Tuning an antibody Fv against a DUF4160 protein

The target is a DUF4160 domain-containing protein from Flavobacteriia, and this sequence may represent just one domain of it. The site combines its N-terminus, an exposed strand with neighboring loops, and a helix end leading into the C-terminal loop.

Target sequence: MPKIAIYKFLTFFIFAYDALNEPPHLHIVKEKGNRQRSAKIWLETFKVAEKGTLNEKELNQAISLIKKNQIILIDSFNKVKNGQKITTIKLK

Starting Fv: VH: EVQLLESGGGLEQPGGSLRLSCVVSGFTYDNGVMNWVRQAPGKGLEWVAIIDVDFGLKYHADSVKGRFTISRDDSKNTLFLQMNNLRAEDTAVYYCTTGDSSYGFPNFDFWGQGTLVTVSS VL: DIVMTQSPLSLPVSPGEPASISCRSTQSAKRGDNNFLDWYLQKPGQSPQLLIYLASNRFSGVPDRFSGSGSGTYFTLKISRVEAEDFGVYYCVQGSQVPPTFGQGTKLEIK

Here is the predicted structure of the unmutated complex.
């Protein structure tokens, strides 16, 4: 479950168990812990597939970050999909 | 050095419960995962469950789904397997494992010594 | 589930001889450019230990007499010269799909 990117309290990662035949997407959690349910957002359309434990403000912030960094996030998704090791990106 | 030490195995009757523990030390992966893998006596290996170290996201094998629950106590570096409604086919040595999921593939890099669970009438 | 089939199930060898073990999957273990196929050794009375990951990469501390190869649905583990500490049961495992599934094991035993 590699971490793709971090921004403050948000962590963006890929859940490889469901990713192999789907369009580019990311899972997002706020803060670390074992009671999280991830949000799921499509990288190409910015649509929210699942809200998880994120509220609307946090979802909108995640969407804004995804829009701003779309190209590198899709590249990272494709690397993981292709079984390549990645380094976590600190978003700005 | 990564060290894993399982405990909590024993003899139970069908329908009974057990809780396995695994104390982990020296494990420092950024994308770490922990697993339970079991081996019935004289048989091969079967994956049971996985938990993500950072986020606590869990996944269970269909054979144990609804009966077993993997969990962690981050403050004690301890992995757990709560085993409910035990069946004879759950009889096995249970190993805890850790690995690096940087490739998006859970690896079983390091293994404990195992703890035996026996379920019989 | 992906079924992993190993051959042979028992392989008698003398120390110093080469050994070759095969593993076949009912579906491809390839995801992108990588084959998610690992090899493990379980020595008598011990827990399994990782030998080869992603079909061909030796894990830390594994001697270079061990090599893995193959792609897709067919994989091979080779030992160029078997040593006394190499005897035990070898397992392949696929991780391209959930659940990860193990082969039934190949027992490498002294001839």
């Amino acid at each position: 479950m590699p971490k793709i990117a971090i921004y403050k309290f948000l962590t963006f990662f890929i859940f490889a168990y469901d990713a192999l035949n789907e369009p580019p997407h990311l899972h997002i959690v706020k803060e670390k812990g074992n009671r999280q349910r991830s949000a799921k957002i499509w990288l190409e359309t910015f649509k929210v597939a699942e809200k998880g434990t994120l509220n609307e403000k946090e979802l909108n912030q995640a969407i804004s970050l995804i829009k701003k960094n779309q190209i590198i996030l899709i590249d990272s998704f494709n690397k993981v999909k292709n079984g390549q090791k990645i380094t976590t990106i600190k978003l700005k | 050095e990564v060290q894993l030490l399982e405990s909590g195995g024993g003899l139970e009757q069908p329908g009974g419960s057990l809780r396995l523990s695994c104390v982990v030390s020296g494990f420092t992966y950024d994308n770490g995962v922990m697993n339970w893998v079991r081996q019935a006596p004289g048989k091969g290996l079967e994956w049971v469950a996985i938990i993500d170290v950072d986020f606590g996201l869990k996944y269970h094998a269909d054979s144990v789904k609804g009966r077993f629950t993997i969990s962690r106590d981050d403050s004690k570096n301890t992995l757990f397997l709560q085993m409910n409604n035990l069946r004879a086919e759950d009889t096995a040595v249970y190993y805890c494992t850790t690995g690096d999921s940087s490739y998006g593939f859970p690896n079983f890099d390091f293994w404990g010594q195992g703890t035996l669970v026996t379920v019989s009438s | 589930d992906i079924v992993m089939t190993q051959s042979p199930l028992s392989l008698p060898v003398s120390p110093g001889e080469p050994a070759s073990i095969s593993c076949r999957s009912t579906q491809s273990a390839k995801r992108g450019d990588n084959n998610f196929l690992d090899w493990y050794l379980q020595k008598p009375g011990q827990s399994p230990q990782l030998l080869i990951y992603l079909a061909s990469n030796r894990f830390s501390g594994v001697p270079d007499r061990f090599s893995g190869s193959g792609s897709g649905t067919y994989f091979t583990l080779k030992i160029s010269r078997v040593e006394a500490e190499d005897f035990g049961v070898y397992y392949c495992v696929q991780g391209s799909q959930v659940p990860p599934t193990f082969g039934q094991g190949t027992k490498l035993e002294i001839k």

All structures and binding effects here are computed, and nothing has been measured. H: and L: mark the binder's heavy and light chains, and unprefixed residues are the target's. Numbering is sequential along each chain, not a standard antibody scheme. Each design is compared with the parent, meaning the best design so far.

1. Consider H:L57I in CDR-H2 with H:P106I in CDR-H3, which together are predicted to leave binding about where it is. Isoleucine at H:57 trades leucine's contact with F13 for M1 and F15. H:I106 lies against Y17 as the proline does and adds a backbone hydrogen bond to it, as does L:G95. Replacing proline frees a backbone NH and loosens the loop, but the new contacts bring no net gain. The parent stays.

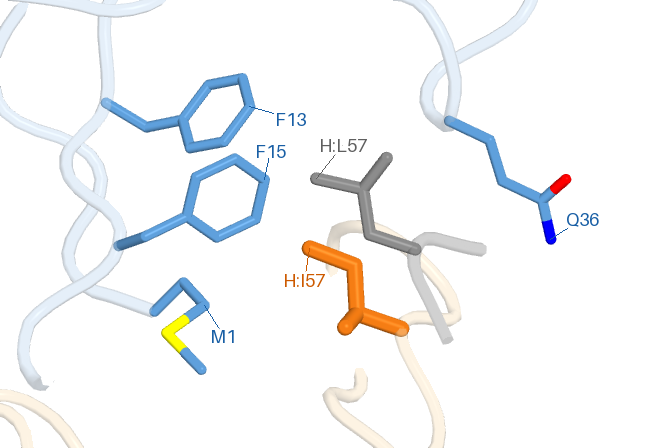
H:L57I near M1, F13, F15 and Q36, with the old side chain gray, the new one orange and target residues blue. The close-ups each come from a single predicted structure, whose polar contacts are dashed; the text follows the consensus of the predictions, so the two can differ.

2. Summary for H:L57I alone: a neutral change in predicted binding. The isoleucine keeps F13 and also reaches F15, while H:D54 loses its backbone hydrogen bond with G33. This aromatic patch seems to accept either aliphatic shape. The mutation is not kept.

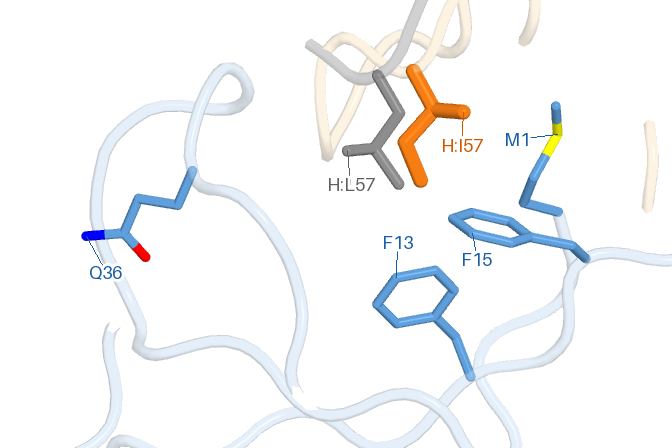
H:L57I with M1, F13, F15 and Q36.

3. The outcome of H:F108L in CDR-H3 plus L:D33T in CDR-L1 is no real change in predicted binding. Neither residue at H:108 has a lasting target contact. L:D33 only grazes N82, and threonine gives that up, while H:L57 picks up H27. Both positions are peripheral here, which probably explains the tolerance. The parent is unchanged.

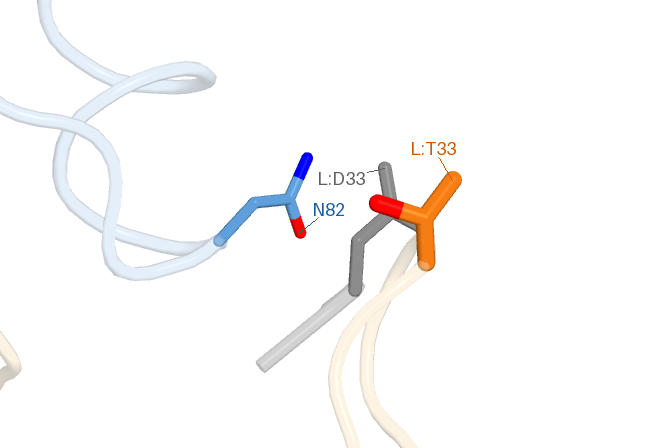
L:D33T beside N82.

4. Consider L:R31M in CDR-L1 with L:V98H in CDR-L3, a pair predicted to worsen binding. In the parent, L:R31 rests against L20 and L:V98 against Y17. The mutant cannot be placed reliably on the target, so its contacts are unknown. Methionine drops arginine's charge and hydrogen-bond donors, and histidine puts a polar ring in a small hydrophobic residue's place. Either could be responsible, and both are dropped.

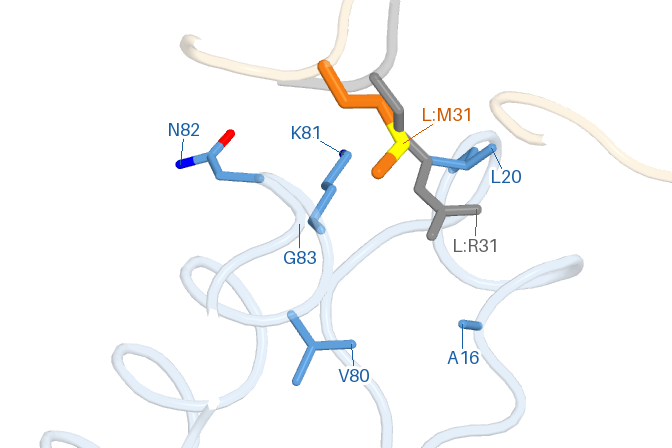
L:R31M with A16, L20 and V80 through G83.

5. Summary for H:L57I with the CDR-H3 mutations H:F105Y and H:P106I: a large predicted improvement. H:I57 now spans M1, F13 and F15, and H:I106 stays against Y17. H:Y105 brushes Y17, whereas the phenylalanine has no lasting contact. Elsewhere, H:S102 gains a backbone hydrogen bond with I86, H:N31 contacts K3 and H:I50 reaches M1. The H:Y59 contact with Y17 goes, as do the hydrogen bonds from H:R72 to N34 and H:S101 to M1.

Only H:F105Y separates this from design 1, so the added hydroxyl matters in this background. Its faint contact hardly explains the gain, and it may instead act by reshaping CDR-H3. All three mutations enter the new parent.

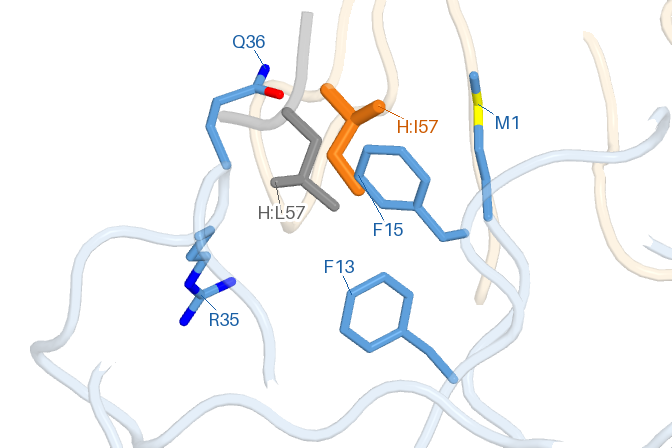
H:L57I with M1, F13, F15, R35 and Q36.

6. The outcome of H:F55L in CDR-H2 plus H:N107K in CDR-H3 is a predicted improvement. The phenylalanine covers K3, T11, F13 and V29, while the smaller leucine keeps just K3 and F13. H:I50 also loses M1, and H:107 has no persistent contact as either residue. The contacts don't explain the gain, and neither mutation can claim it alone, but an aromatic ring looks dispensable at H:55. Both carry forward.

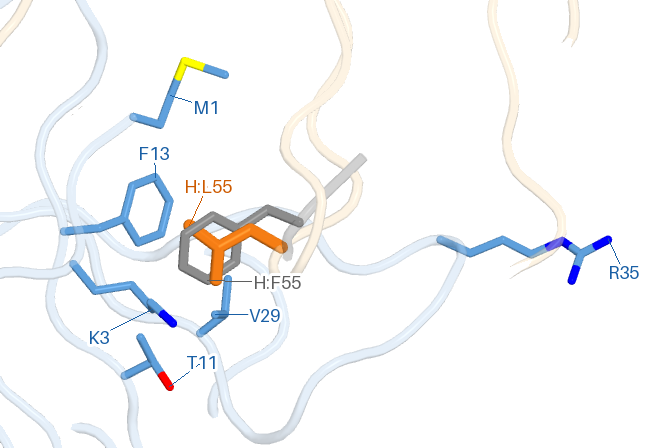
H:F55L with M1, K3, T11, F13, V29 and R35.

7. Consider H:I50V in CDR-H2, which is expected to improve binding. Neither side chain holds a target contact in this comparison. The changes appear elsewhere: H:D30 in CDR-H1 gains hydrogen bonds to the side chain and backbone of T88, and L:F36 loses contact with N82. Trimming one carbon may let the loops settle differently against the target, so the effect is probably indirect. This becomes the parent.

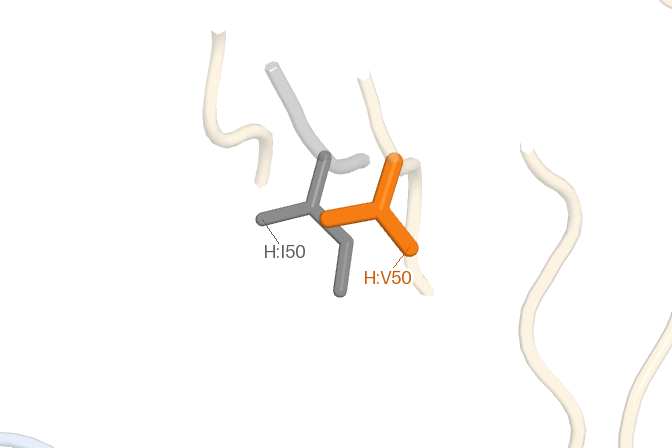
H:I50V, with no target residue close enough to be drawn.

8. Summary for L:R31F with L:L54R in CDR-L2: a large predicted setback. By now L:R31 both contacts L20 and hydrogen bonds to the backbone of V80 and K81, while L:L54 just skims G83. No trustworthy binding arrangement emerges for the mutant. Arginine suits the exposed carbonyls at a helix end, and a phenyl ring cannot donate hydrogen bonds to them. The new charge at L:54, facing a lysine-rich stretch, could also hurt. Neither is kept.

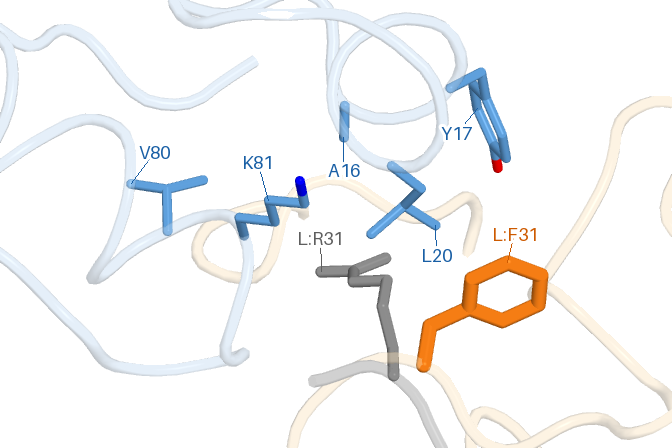
L:R31F with A16, Y17, L20, V80 and K81.

9. The outcome of H:D30S plus L:R31S is a large loss in predicted binding. H:D30 hydrogen bonds to T88 and, through its backbone, to K3, while L:R31 holds L20, V80 and K81. The mutant's position on the target is too uncertain to read. Serine is uncharged and shorter than either residue, so it plausibly weakens both ends of the interface, though the effects can't be separated. The parent stands.

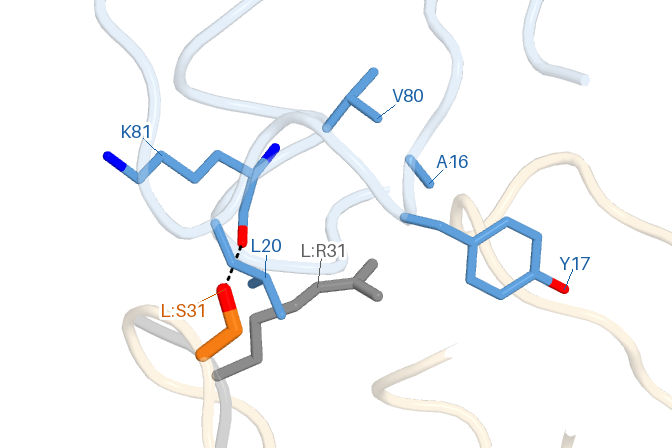
L:R31S with A16, Y17, L20, V80 and K81.

10. Consider H:Y59R in CDR-H2, H:Y103F in CDR-H3 and L:L54I, which together leave predicted binding about level. H:R59 exchanges tyrosine's M1 contact for a salt bridge with D18, and H:V50 now meets M1. H:F103 lies along K85 as the tyrosine does, suggesting that the ring matters more than the hydroxyl. L:I54 loses a marginal G83 contact. CDR-L1 reshuffles its hydrogen bonds along K81 to G83, and H:L55 loses K3. The trades seem to cancel, and none is adopted.

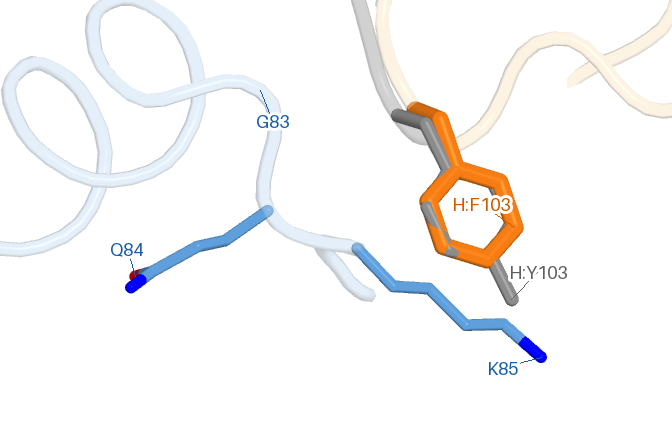
H:Y103F with G83, Q84 and K85.

11. Summary for H:D30T with the CDR-H2 mutations H:D52G and H:Y59N: a major predicted setback. The parent uses H:D30 at K3 and T88, and both H:D52 and H:Y59 against M1. The mutant yields no dependable complex. Glycine and asparagine would remove much of the surface around M1, and two negative charges disappear opposite a basic target. Any of these could contribute. All are discarded.

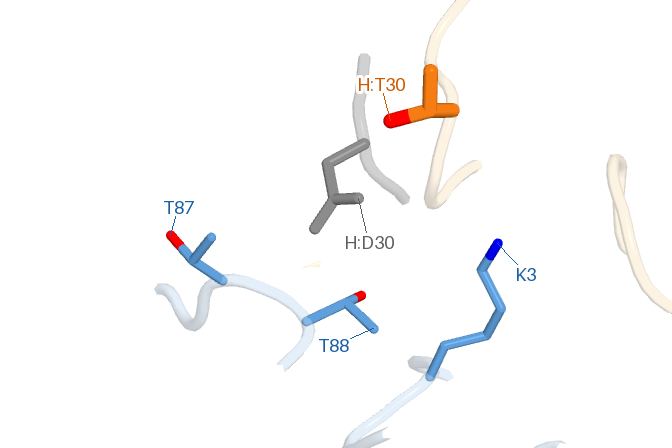
H:D30T with K3, T87 and T88.

12. The outcome of H:D52W plus H:Y105W is a steep drop in predicted binding. H:W52 keeps M1 and adds Y17, and H:W105 turns a glancing Y17 contact into fuller contact with A16 and Y17. H:Y103 gains Q84, and L:N34 a hydrogen bond to G83. However, H:D30 loses its bond to the T88 backbone, and L:R31 those to V80 and K81. The bulky rings may shift the target away from these outer anchors. The parent is retained.

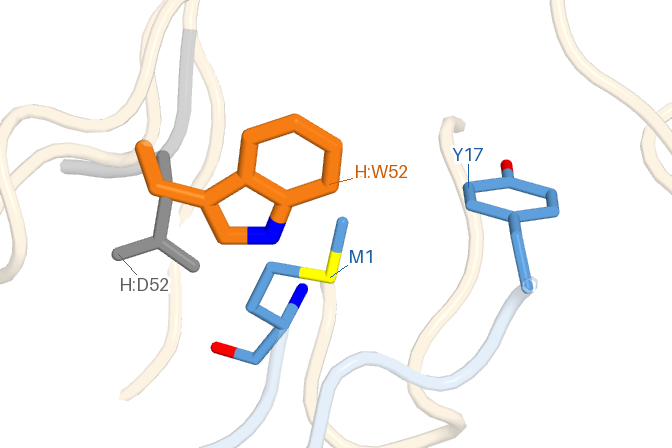
H:D52W with M1 and Y17.

13. Consider L:N34T with L:F36E, both in CDR-L1, which are predicted to improve binding. Threonine preserves asparagine's hydrogen bond to the N82 backbone and adds contact with G83, which glutamate at L:36 meets more lightly than phenylalanine does. L:R31 moves off L20 and V80 to lie against A16 and K81, hydrogen bonding to the A16 backbone, and H:L55 loses K3. A compact polar residue may fit this turn well, and the acid may suit the nearby lysines, although no salt bridge appears. The pair carries forward, sharing the credit.

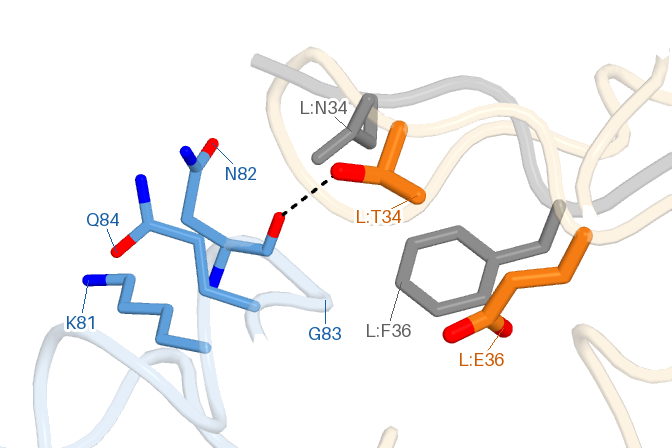
L:N34T and L:F36E with K81, N82, G83 and Q84.

14. Summary for H:S102E in CDR-H3: a large setback in predicted binding. Glutamate keeps serine's K85 contact and backbone hydrogen bond with I86, and even adds a salt bridge to K85. H:D54 gains a hydrogen bond to R35. But H:D30 loses its bonds to K3 and the T88 backbone, and H:L55 its backbone bond with G33. The longer side chain seems to disturb the heavy chain's fit by more than an exposed salt bridge repays. Serine stays.

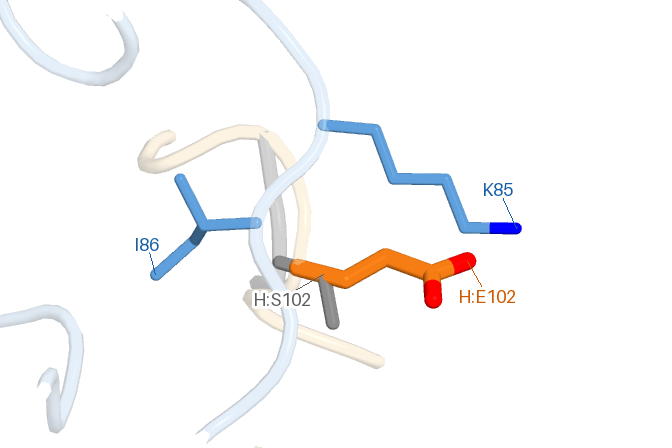
H:S102E with K85 and I86.

15. The outcome of L:G32Y in CDR-L1 plus L:V98I in CDR-L3 is a large predicted loss. Glycine only brushes K81 and N82, whereas tyrosine sits against N82. Isoleucine keeps valine's Y17 contact. Meanwhile L:R31 loses N82 and G83, and H:L55 loses its bond with G33. Tyrosine may crowd its neighbor or restrict a turn that needs glycine, but the extra bulk at L:98 can't be ruled out. Neither is kept.

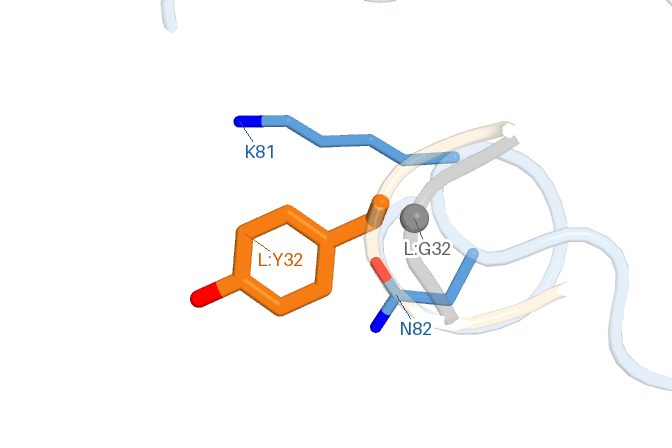
L:G32Y with K81 and N82.

The best overall is design 13, carrying H:I50V, H:F55L, H:L57I, H:F105Y, H:P106I, H:N107K, L:N34T and L:F36E. Its interface is confidently modelled, and its predicted binding is far better than the starting Fv's.

Final Fv: VH: EVQLLESGGGLEQPGGSLRLSCVVSGFTYDNGVMNWVRQAPGKGLEWVAVIDVDLGIKYHADSVKGRFTISRDDSKNTLFLQMNNLRAEDTAVYYCTTGDSSYGYIKFDFWGQGTLVTVSS VL: DIVMTQSPLSLPVSPGEPASISCRSTQSAKRGDTNELDWYLQKPGQSPQLLIYLASNRFSGVPDRFSGSGSGTYFTLKISRVEAEDFGVYYCVQGSQVPPTFGQGTKLEIK

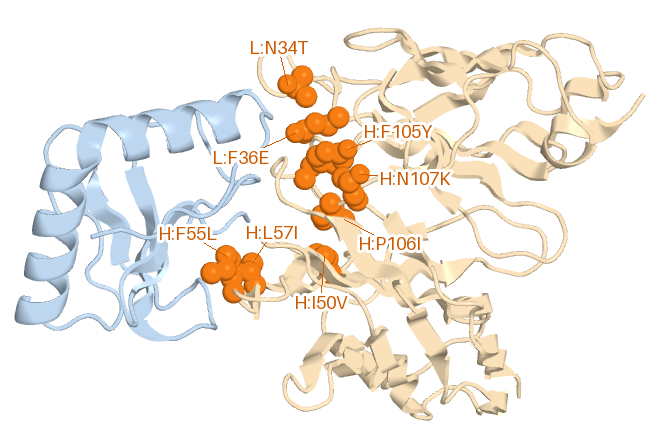
The final complex, with the target pale blue, the binder pale orange and side chains that differ from the start as orange spheres.

So what does this target want? The predictions favor moderate-sized aliphatic side chains on its hydrophobic patches: H:L55 and H:I57 over F13, with H:I57 extending to M1 and F15, H:V50 beside M1, and H:I106 and L:V98 against Y17. Tyrosine is preferred at H:105, at least alongside the two new isoleucines. H:D52 and H:Y59 also border M1, and H:103 can offer K85 either tyrosine or phenylalanine.

Around these patches, the predictions favor polar anchors, many directed at the target's backbone: H:D30 at K3 and T88, H:N31 and acidic H:D54 at K3, a small H:S102 against I86, and L:R31 and L:T34 by the helix end. Every design that replaces L:R31, H:D30 or H:D52 fares worse, though always alongside other mutations.

They disfavor glutamate at H:102, paired tryptophans at H:52 and H:105, and added bulk at L:32 and L:98 together. In each case, the new local contact comes with the loss of contacts that hold the rest of the interface.